Client: This site on ketosteroid isomerase mixes greasy side chains with glycines, exposed backbone and charges of both signs. How does a nanobody cover the oily parts without leaving polar groups stranded away from water?

The target is: MVIEPLIQQAYDAFNKRDIDAALLLMTPNVDWPNGWEGGYVHGQDEVRAYWTRQWNEIDPLVDPLSIIQQPDGRIKVLVHQTVKDKQGKLLSDGHAYHIYTIENGLIKTMEIEKGDEQ

The starting nanobody is: EVQLVESGGGLVQPGGSLTLSCAASGFTVSKYIMAWYRQAPGKKRELVAGIVRNGSTEYMDSVKGRFTISRDNAKNSVYLQMNSLRAEDTAVYYCARGVFANYWEESDFDSWGQGTLVTVSS

This is the structural model for those sequences.
Amino acid sequence: MVIEPLIQQAYDAFNKRDIDAALLLMTPNVDWPNGWEGGYVHGQDEVRAYWTRQWNEIDPLVDPLSIIQQPDGRIKVLVHQTVKDKQGKLLSDGHAYHIYTIENGLIKTMEIEKGDEQ
Amino acid sequence: EVQLVESGGGLVQPGGSLTLSCAASGFTVSKYIMAWYRQAPGKKRELVAGIVRNGSTEYMDSVKGRFTISRDNAKNSVYLQMNSLRAEDTAVYYCARGVFANYWEESDFDSWGQGTLVTVSS
Repeated sequence: MVIEPLIQQAYDAFNKRDIDAALLLMTPNVDWPNGWEGGYVHGQDEVRAYWTRQWNEIDPLVDPLSIIQQPDGRIKVLVHQTVKDKQGKLLSDGHAYHIYTIENGLIKTMEIEKGDEQ
Repeated sequence: EVQLVESGGGLVQPGGSLTLSCAASGFTVSKYIMAWYRQAPGKKRELVAGIVRNGSTEYMDSVKGRFTISRDNAKNSVYLQMNSLRAEDTAVYYCARGVFANYWEESDFDSWGQGTLVTVSS
């Protein structure tokens, strides 16, 4: 399934800190939430800068638990996210939904929704 | 050592105002997501207001237009201005620190204050 490998590769790249691999899976004008600082970042240069700042301060790991294409074509991903500081202290451990839109086989937007039902 | 100390709670009449303060030590408030939660007797703790690193804010629906969260980086403190108080606002108010606000879940916050009681009663 073209969608499931795309989404899985994006999380694999993020978790490996392989920013170039992650950006190859996104449109040039990607719209990505900045849950760490607030708001959104737009375009691959801003995503690169945002993730670079984030990864200097914290170590998030985001594991997709389910990947489901919705009737409207958007992709809903249940994730488990853990966040540690640079010394390994656990700062956050929880679940969320990541909602993706796809354009031309690439990630165009992502949106975070509450992940309260596990 | 991370510490959060709330103050400013008390007894106030309906329609009154209070300012809650959260003094932080052991970290810089502007580098974290900060929030006020409240817990009324017999109820679950709920988000009241949050402020993220870039200064953007979030409020629960029932307090929008009445409450304002703010941050003073020089004093390393967070405030909650509460206006037009109602009996339903009676609760213990908690200050919390977090790293990520995926949807303002309690699990997003790793440090909590002891709370300050607000009682709205005639």

Consultant: We can weigh that mutant by mutant, each against the best design so far. Every structure and binding verdict here is predicted, and none is measured. Numbering runs sequentially along each chain, not by an antibody scheme.

Client: Binder F100, in CDR3, rests against target G35, W36, Q54, I58 and V83. Is binding lost with F100->T?

Consultant: Yes, predicted binding declines, so the starting design stays. The mutant has no reliable docked position. Threonine is probably too small and polar to replace a ring on this largely hydrophobic patch.

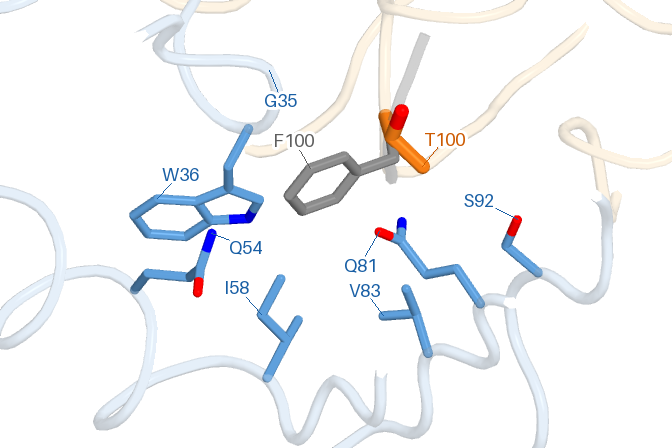
Binder F100->T near target W36, I58 and V83, with the old side chain gray, the new one orange and target residues blue. Dashes in these pictures mark polar contacts in a single prediction; the text goes by what most predictions agree on, which may be fewer bonds.

Client: Tell me whether F100->D, on that same patch, leaves binding better or worse.

Consultant: Worse, by prediction, and again the placement is uncertain. Burying a carboxylate among nonpolar groups would likely be costly. F100 stays.

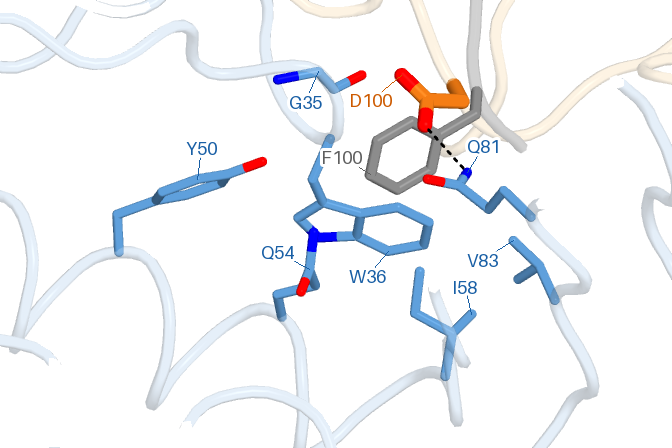
Binder F100->D near target W36, Q54, I58 and V83.

Client: In CDR2, binder N54 lies against target E37 and G38, hydrogen bonding to the backbone of each. Is binding worse or better with N54->Q?

Consultant: Worse in the model, with no trustworthy arrangement of the complex. Glutamine keeps the amide, but its extra methylene may push that group out of register. N54 is retained.

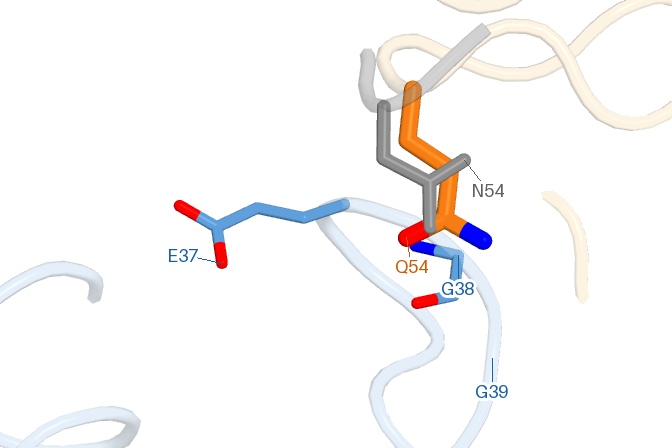
Binder N54->Q beside target E37, G38 and G39.

Client: Binder R97, in CDR3, sits near another positive charge, target K89. Should I expect R97->N to leave binding intact, or change it?

Consultant: Expect it to stay about intact. Asparagine finds no steady partner. Elsewhere, binder R53 gains a salt bridge to target E57, and binder A101 and D110 hydrogen bond to target G35 and S92, respectively. The contacts don't explain why this brings no gain, and the mutation is not kept.

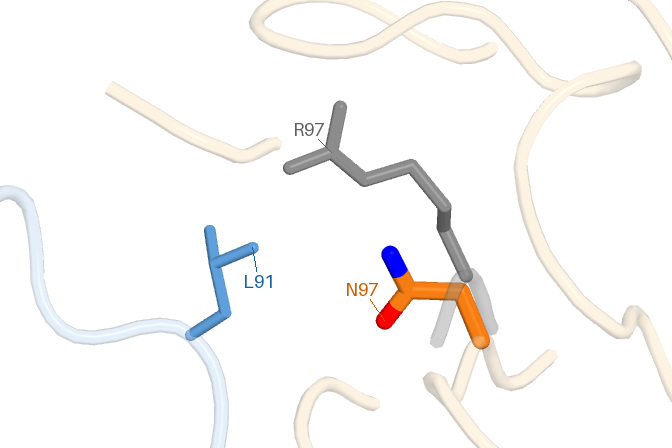
Binder R97->N near target L91.

Client: Binder I33, in CDR1, has no steady contact with the target. Any binding penalty from I33->W?

Consultant: None; it's a predicted bonus, and this becomes the best design so far. The tryptophan lies against target G35 and W36 and hydrogen bonds to the latter's backbone, while binder R53 forms a salt bridge with target E57. The larger ring plausibly spans a gap that isoleucine cannot.

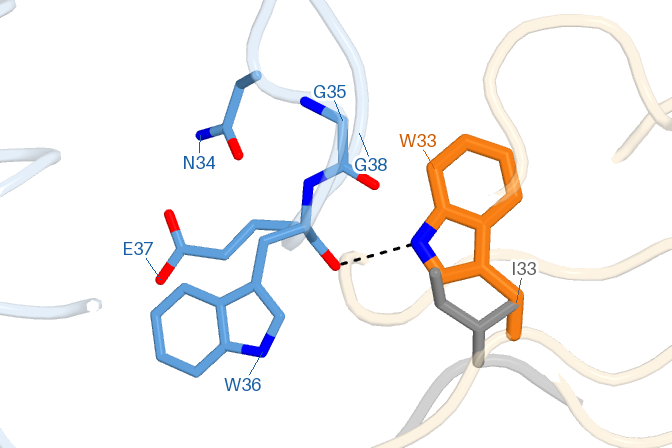
Binder I33->W beside target G35, W36 and E37.

Client: Besides those contacts of binder W33, its V99 now touches target L91, and its F100 covers target G35, W36, I58 and V83. Is binding lost with W33->T + V99->F + F100->L?

Consultant: No, it's predicted to improve, and all three carry forward. The nanobody shifts: its T33 has no steady contact, F99 meets target L91, and L100 meets target V83. Binder Y103 gains contact with target Q81 and A96, including a hydrogen bond to Q81, but leaves target E113. Binder R53 lets go of target W36 and E57. The new seating may suit CDR3 better, but no single mutation can take the credit.

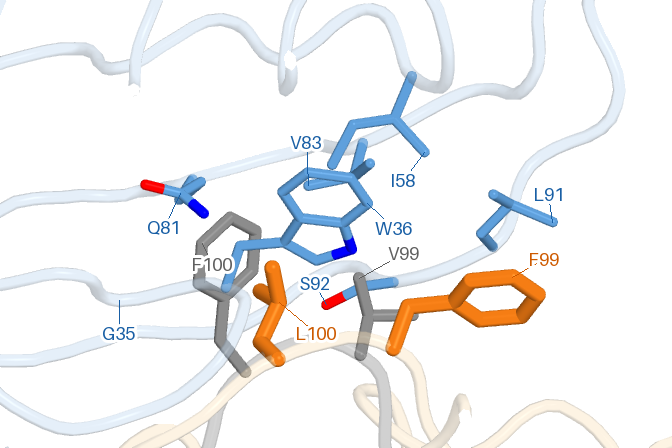
Binder V99->F + F100->L near target I58, V83 and L91.

Client: Binder S107, in CDR3, rests on target D93, pairing backbone to backbone and making a further hydrogen bond to that residue's main chain. Tell me whether S107->N leaves binding better or worse.

Consultant: Neither; predicted binding looks about equal, so serine stays. Asparagine keeps the packing and backbone pairing but drops the further bond, which suggests that bond matters little.

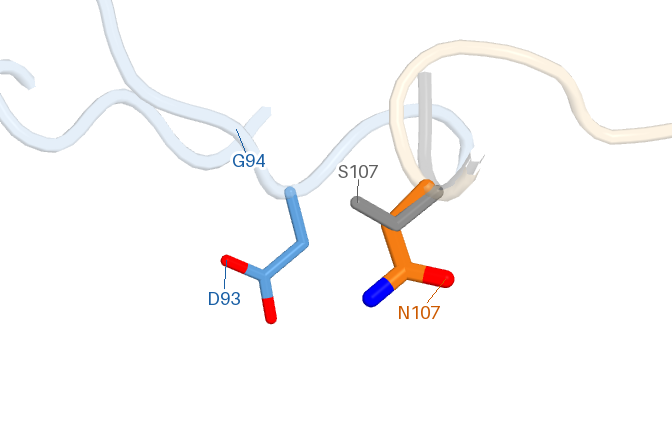
Binder S107->N beside target D93 and G94.

Client: Is binding worse or better with S107->G, which removes the side chain lying against target D93?

Consultant: Better, as modelled, and glycine joins the best design so far. Only the backbone pairing remains there, and hydrogen bonds from binder Y103 to target Q81 and from binder D108 to target G94 disappear. Those losses don't explain a gain. Perhaps glycine's flexibility lets the backbones pair with less strain.

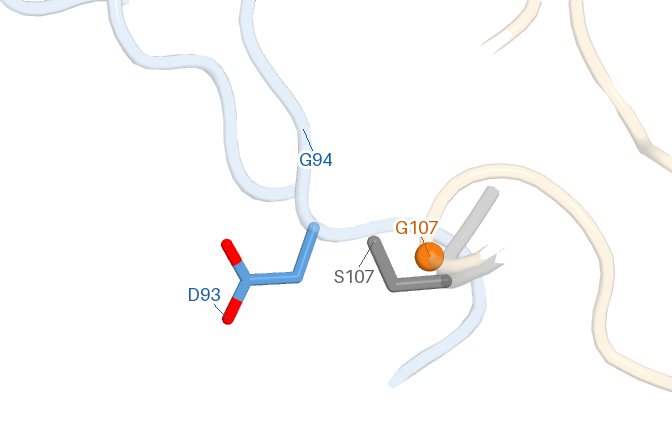
Binder S107->G beside target D93 and G94.

Client: Binder A101, in CDR3, sits against target G35, their backbones hydrogen bonded. Should I expect A101->V to leave binding intact, or change it?

Consultant: Expect a large change for the worse. No dependable binding mode emerges, so alanine stays. Where backbones approach this closely, there may be little room beyond a methyl group.

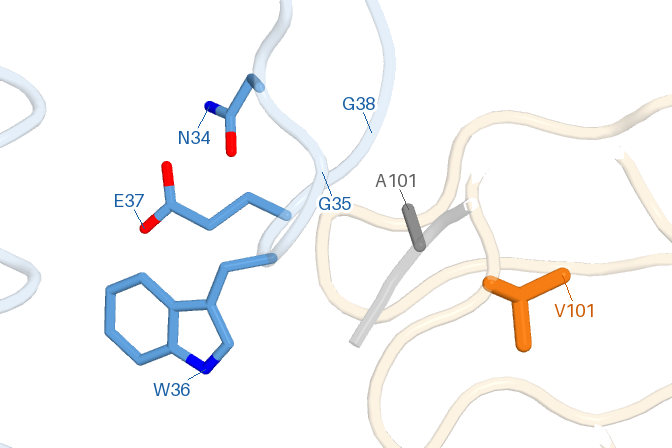
Binder A101->V near target N34, G35 and W36.

Client: Any binding penalty from A101->Y, at that same contact with target G35?

Consultant: Yes, a heavy predicted penalty. Tyrosine keeps the backbone bond and reaches target I112, and binder L100 and N102 add contacts. However, binder N54 loses its packing and backbone bond with target E37. Accommodating bulk here may pull CDR2 out of place, and both replacements point to a need for something small.

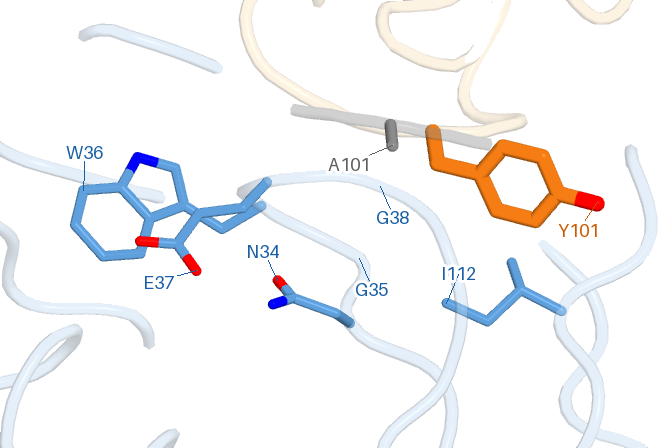
Binder A101->Y near target G35, E37 and I112.

Client: Binder W104, in CDR3, leans on target K114. Is binding lost with W104->S?

Consultant: Yes, computed binding declines sharply, so tryptophan stays. Serine still touches target K114 and hydrogen bonds to the backbone of target H95. The loop's contacts rearrange: binder A101 and N102 find new backbone partners, while binder Y103 comes off target Q81 and A96. The broad indole may both cover the lysine's hydrocarbon stem and hold the loop in position.

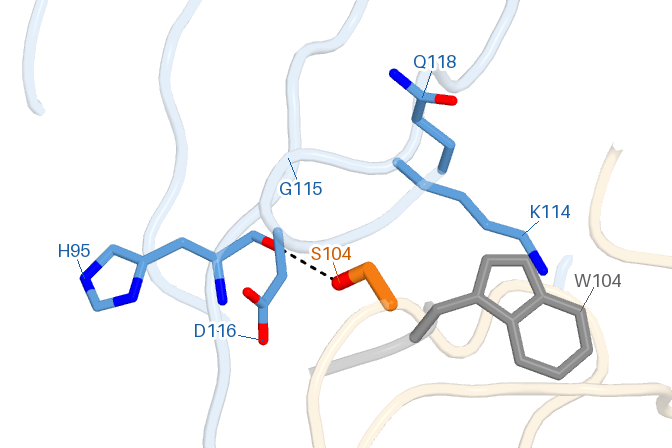
Binder W104->S near target H95 and K114.

Client: Next door, binder Y103 nestles against target Q81, A96 and I112 and hydrogen bonds to target H98. Tell me whether Y103->F leaves binding better or worse.

Consultant: Far worse, the prediction says. The ring still meets target A96 and I112, but the bond to H98 and the contact with Q81 are gone, and binder R97 comes near target K89. Since only the hydroxyl is removed, it probably anchors the ring.

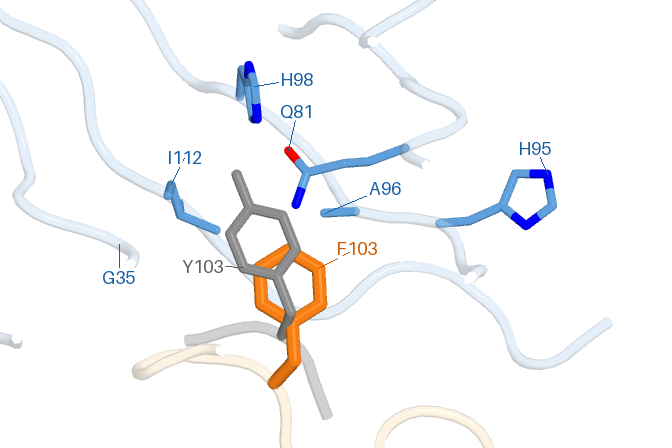
Binder Y103->F among target Q81, A96, H98 and I112.

Client: Is binding worse or better with Y103->W, starting from the same tyrosine and its contacts?

Consultant: Much worse in the model, so tyrosine stays. Tryptophan lies along target Q81, G94, H95 and A96, without the bond to H98. Binder N102 and E105 lose contacts, and binder R97 again approaches target K89. The indole can donate a hydrogen bond, but apparently not from the place the hydroxyl occupies.

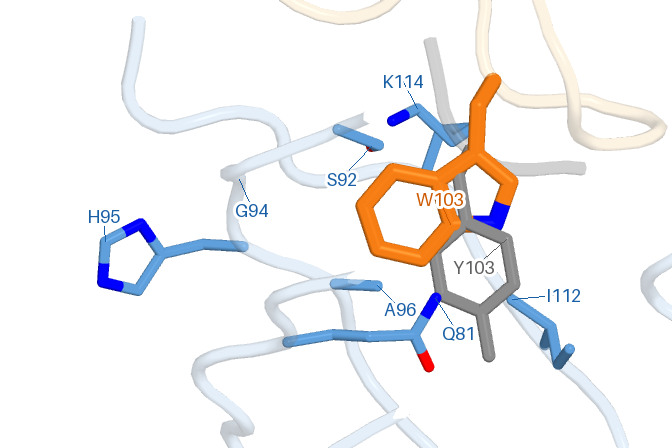
Binder Y103->W near target Q81, G94, H95 and A96.

Client: Binder L100 touches target V83. Should I expect L100->E to leave binding intact, or change it?

Consultant: Change it, much for the worse by prediction, with no convincing docked structure. As with aspartate earlier, the likely cost is stripping water from a charge beside a greasy surface. Leucine is retained.

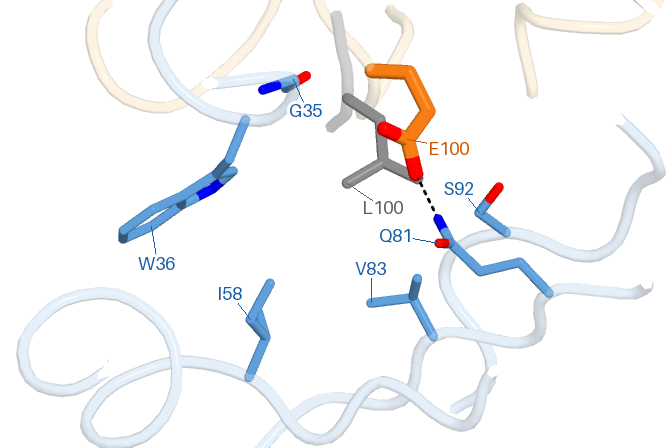
Binder L100->E near target W36, I58 and V83.

Client: Binder D108, in CDR3, hydrogen bonds to target S92. Any binding penalty from D108->Q?

Consultant: Yes, a large computed penalty, so aspartate stays. Glutamine only grazes target L91, S92 and D93. The short carboxylate probably suits the serine's hydroxyl, though length and charge change together here and can't be separated.

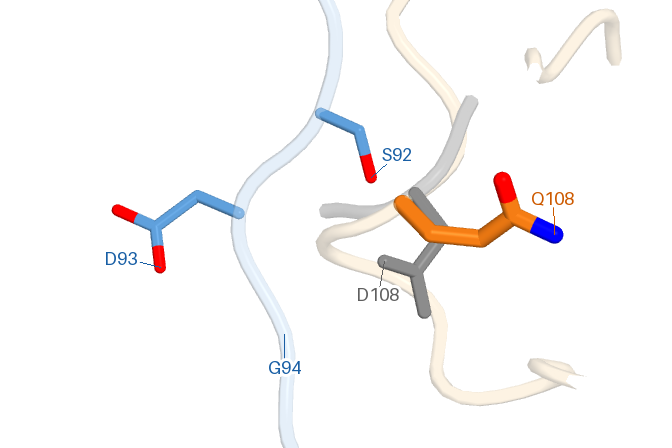
Binder D108->Q beside target S92, D93 and G94.

Client: In CDR2, binder N54 contacts target E37 and G38, and binder E58 forms a salt bridge with target K114. Binder Y103 still meets target Q81, A96, H98 and I112. Is binding lost with N54->F + E58->D + Y103->T?

Consultant: Yes, predicted binding falls steeply, and none of these is kept. The complex is too uncertain to read contacts from. Other mutants make positions 54 and 103 plausible culprits, but the blame can't be divided.

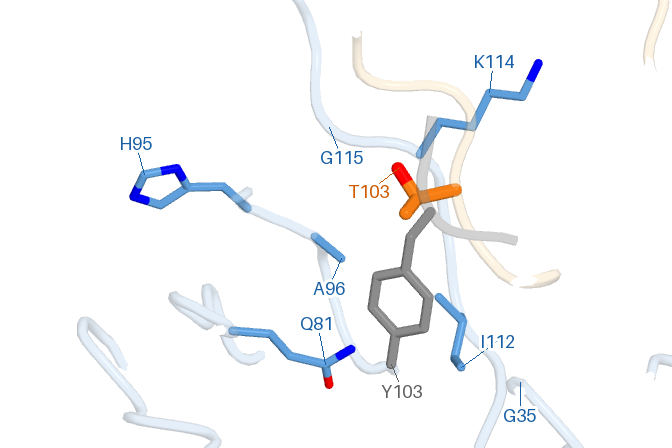
Binder Y103->T near target Q81, A96 and I112.

Client: Binder F99 rests on target L91. Tell me whether F99->V, restoring the starting residue, leaves binding better or worse.

Consultant: Far better, as predicted, making this the best design so far. Valine touches target I58 and V83 as well as L91. Binder R53 regains its salt bridge with target E57 and binder D110 meets target L91, although binder R97 sits near target K89. The compact, branched side chain seems to settle into the patch better than the ring. The earlier triple mutant may therefore improve despite its phenylalanine.

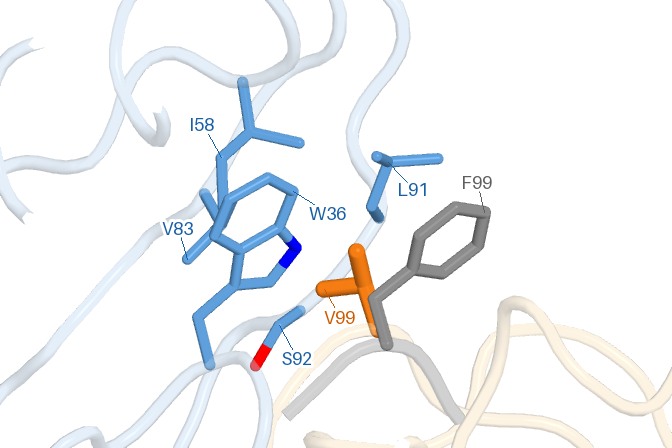
Binder F99->V among target I58, V83 and L91.

Client: With that valine in place, binder Y103 has the same packing on target Q81, A96 and I112 and the same bond to H98. Is binding worse or better with Y103->F now?

Consultant: Far worse again in the prediction, so tyrosine stays. Phenylalanine holds only target A96 and I112, and binder E105 no longer rests against target H95. The same result in both backgrounds strengthens the case for the hydroxyl.

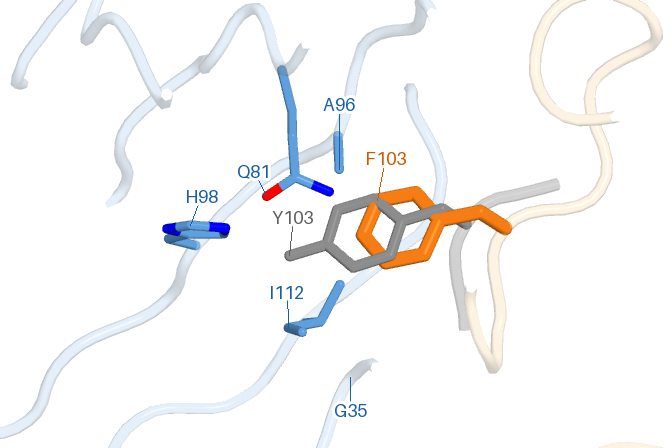
Binder Y103->F near target Q81, A96, H98 and I112.

Client: Which design comes out best overall?

Consultant: The one carrying I33->T + F100->L + S107->G relative to the start. It is predicted to bind far better than the starting nanobody, with a confidently modelled interface.

Its sequence is: EVQLVESGGGLVQPGGSLTLSCAASGFTVSKYTMAWYRQAPGKKRELVAGIVRNGSTEYMDSVKGRFTISRDNAKNSVYLQMNSLRAEDTAVYYCARGVLANYWEEGDFDSWGQGTLVTVSS

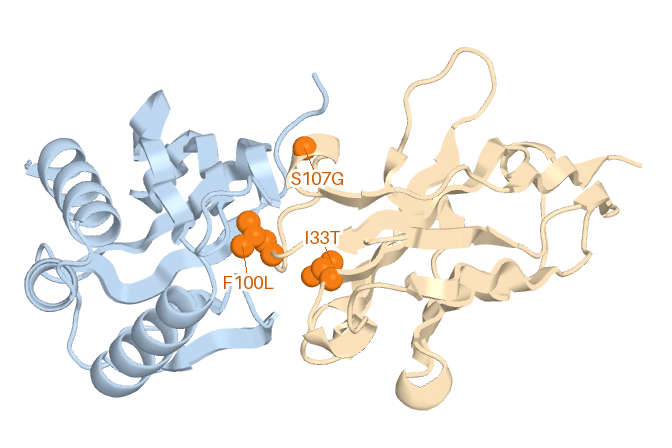
The whole final complex, with the target pale blue, the binder pale orange and side chains that differ from the start as orange spheres.

Client: So what does this target want from a binder?

Consultant: The predictions favor an interface carried mainly by CDR3, combining compact hydrophobic packing with well-placed hydrogen bonds. For the target patch of I58, V83 and L91, they favor valine at binder position 99 and a nonpolar residue such as leucine at 100. At binder 103 they favor tyrosine, whose ring covers target A96 and I112 while its hydroxyl reaches H98. Binder W104 suits target K114, and binder D108 suits target S92.

Where backbones pair, small residues do best in the models: binder A101 against target G35, and binder G107 against target D93. CDR2 supports this, with binder N54 along target E37 and G38, and binder R53 bridging to target E57.

On the binder, the predictions argue against acids or threonine at 100, bulk at 101, phenylalanine at 99, serine at 104, glutamine at 54 or 108, and other aromatics in place of Y103. Added contacts alone are a poor guide, since what the models seem to favor is a side chain that fits without unseating its neighbors.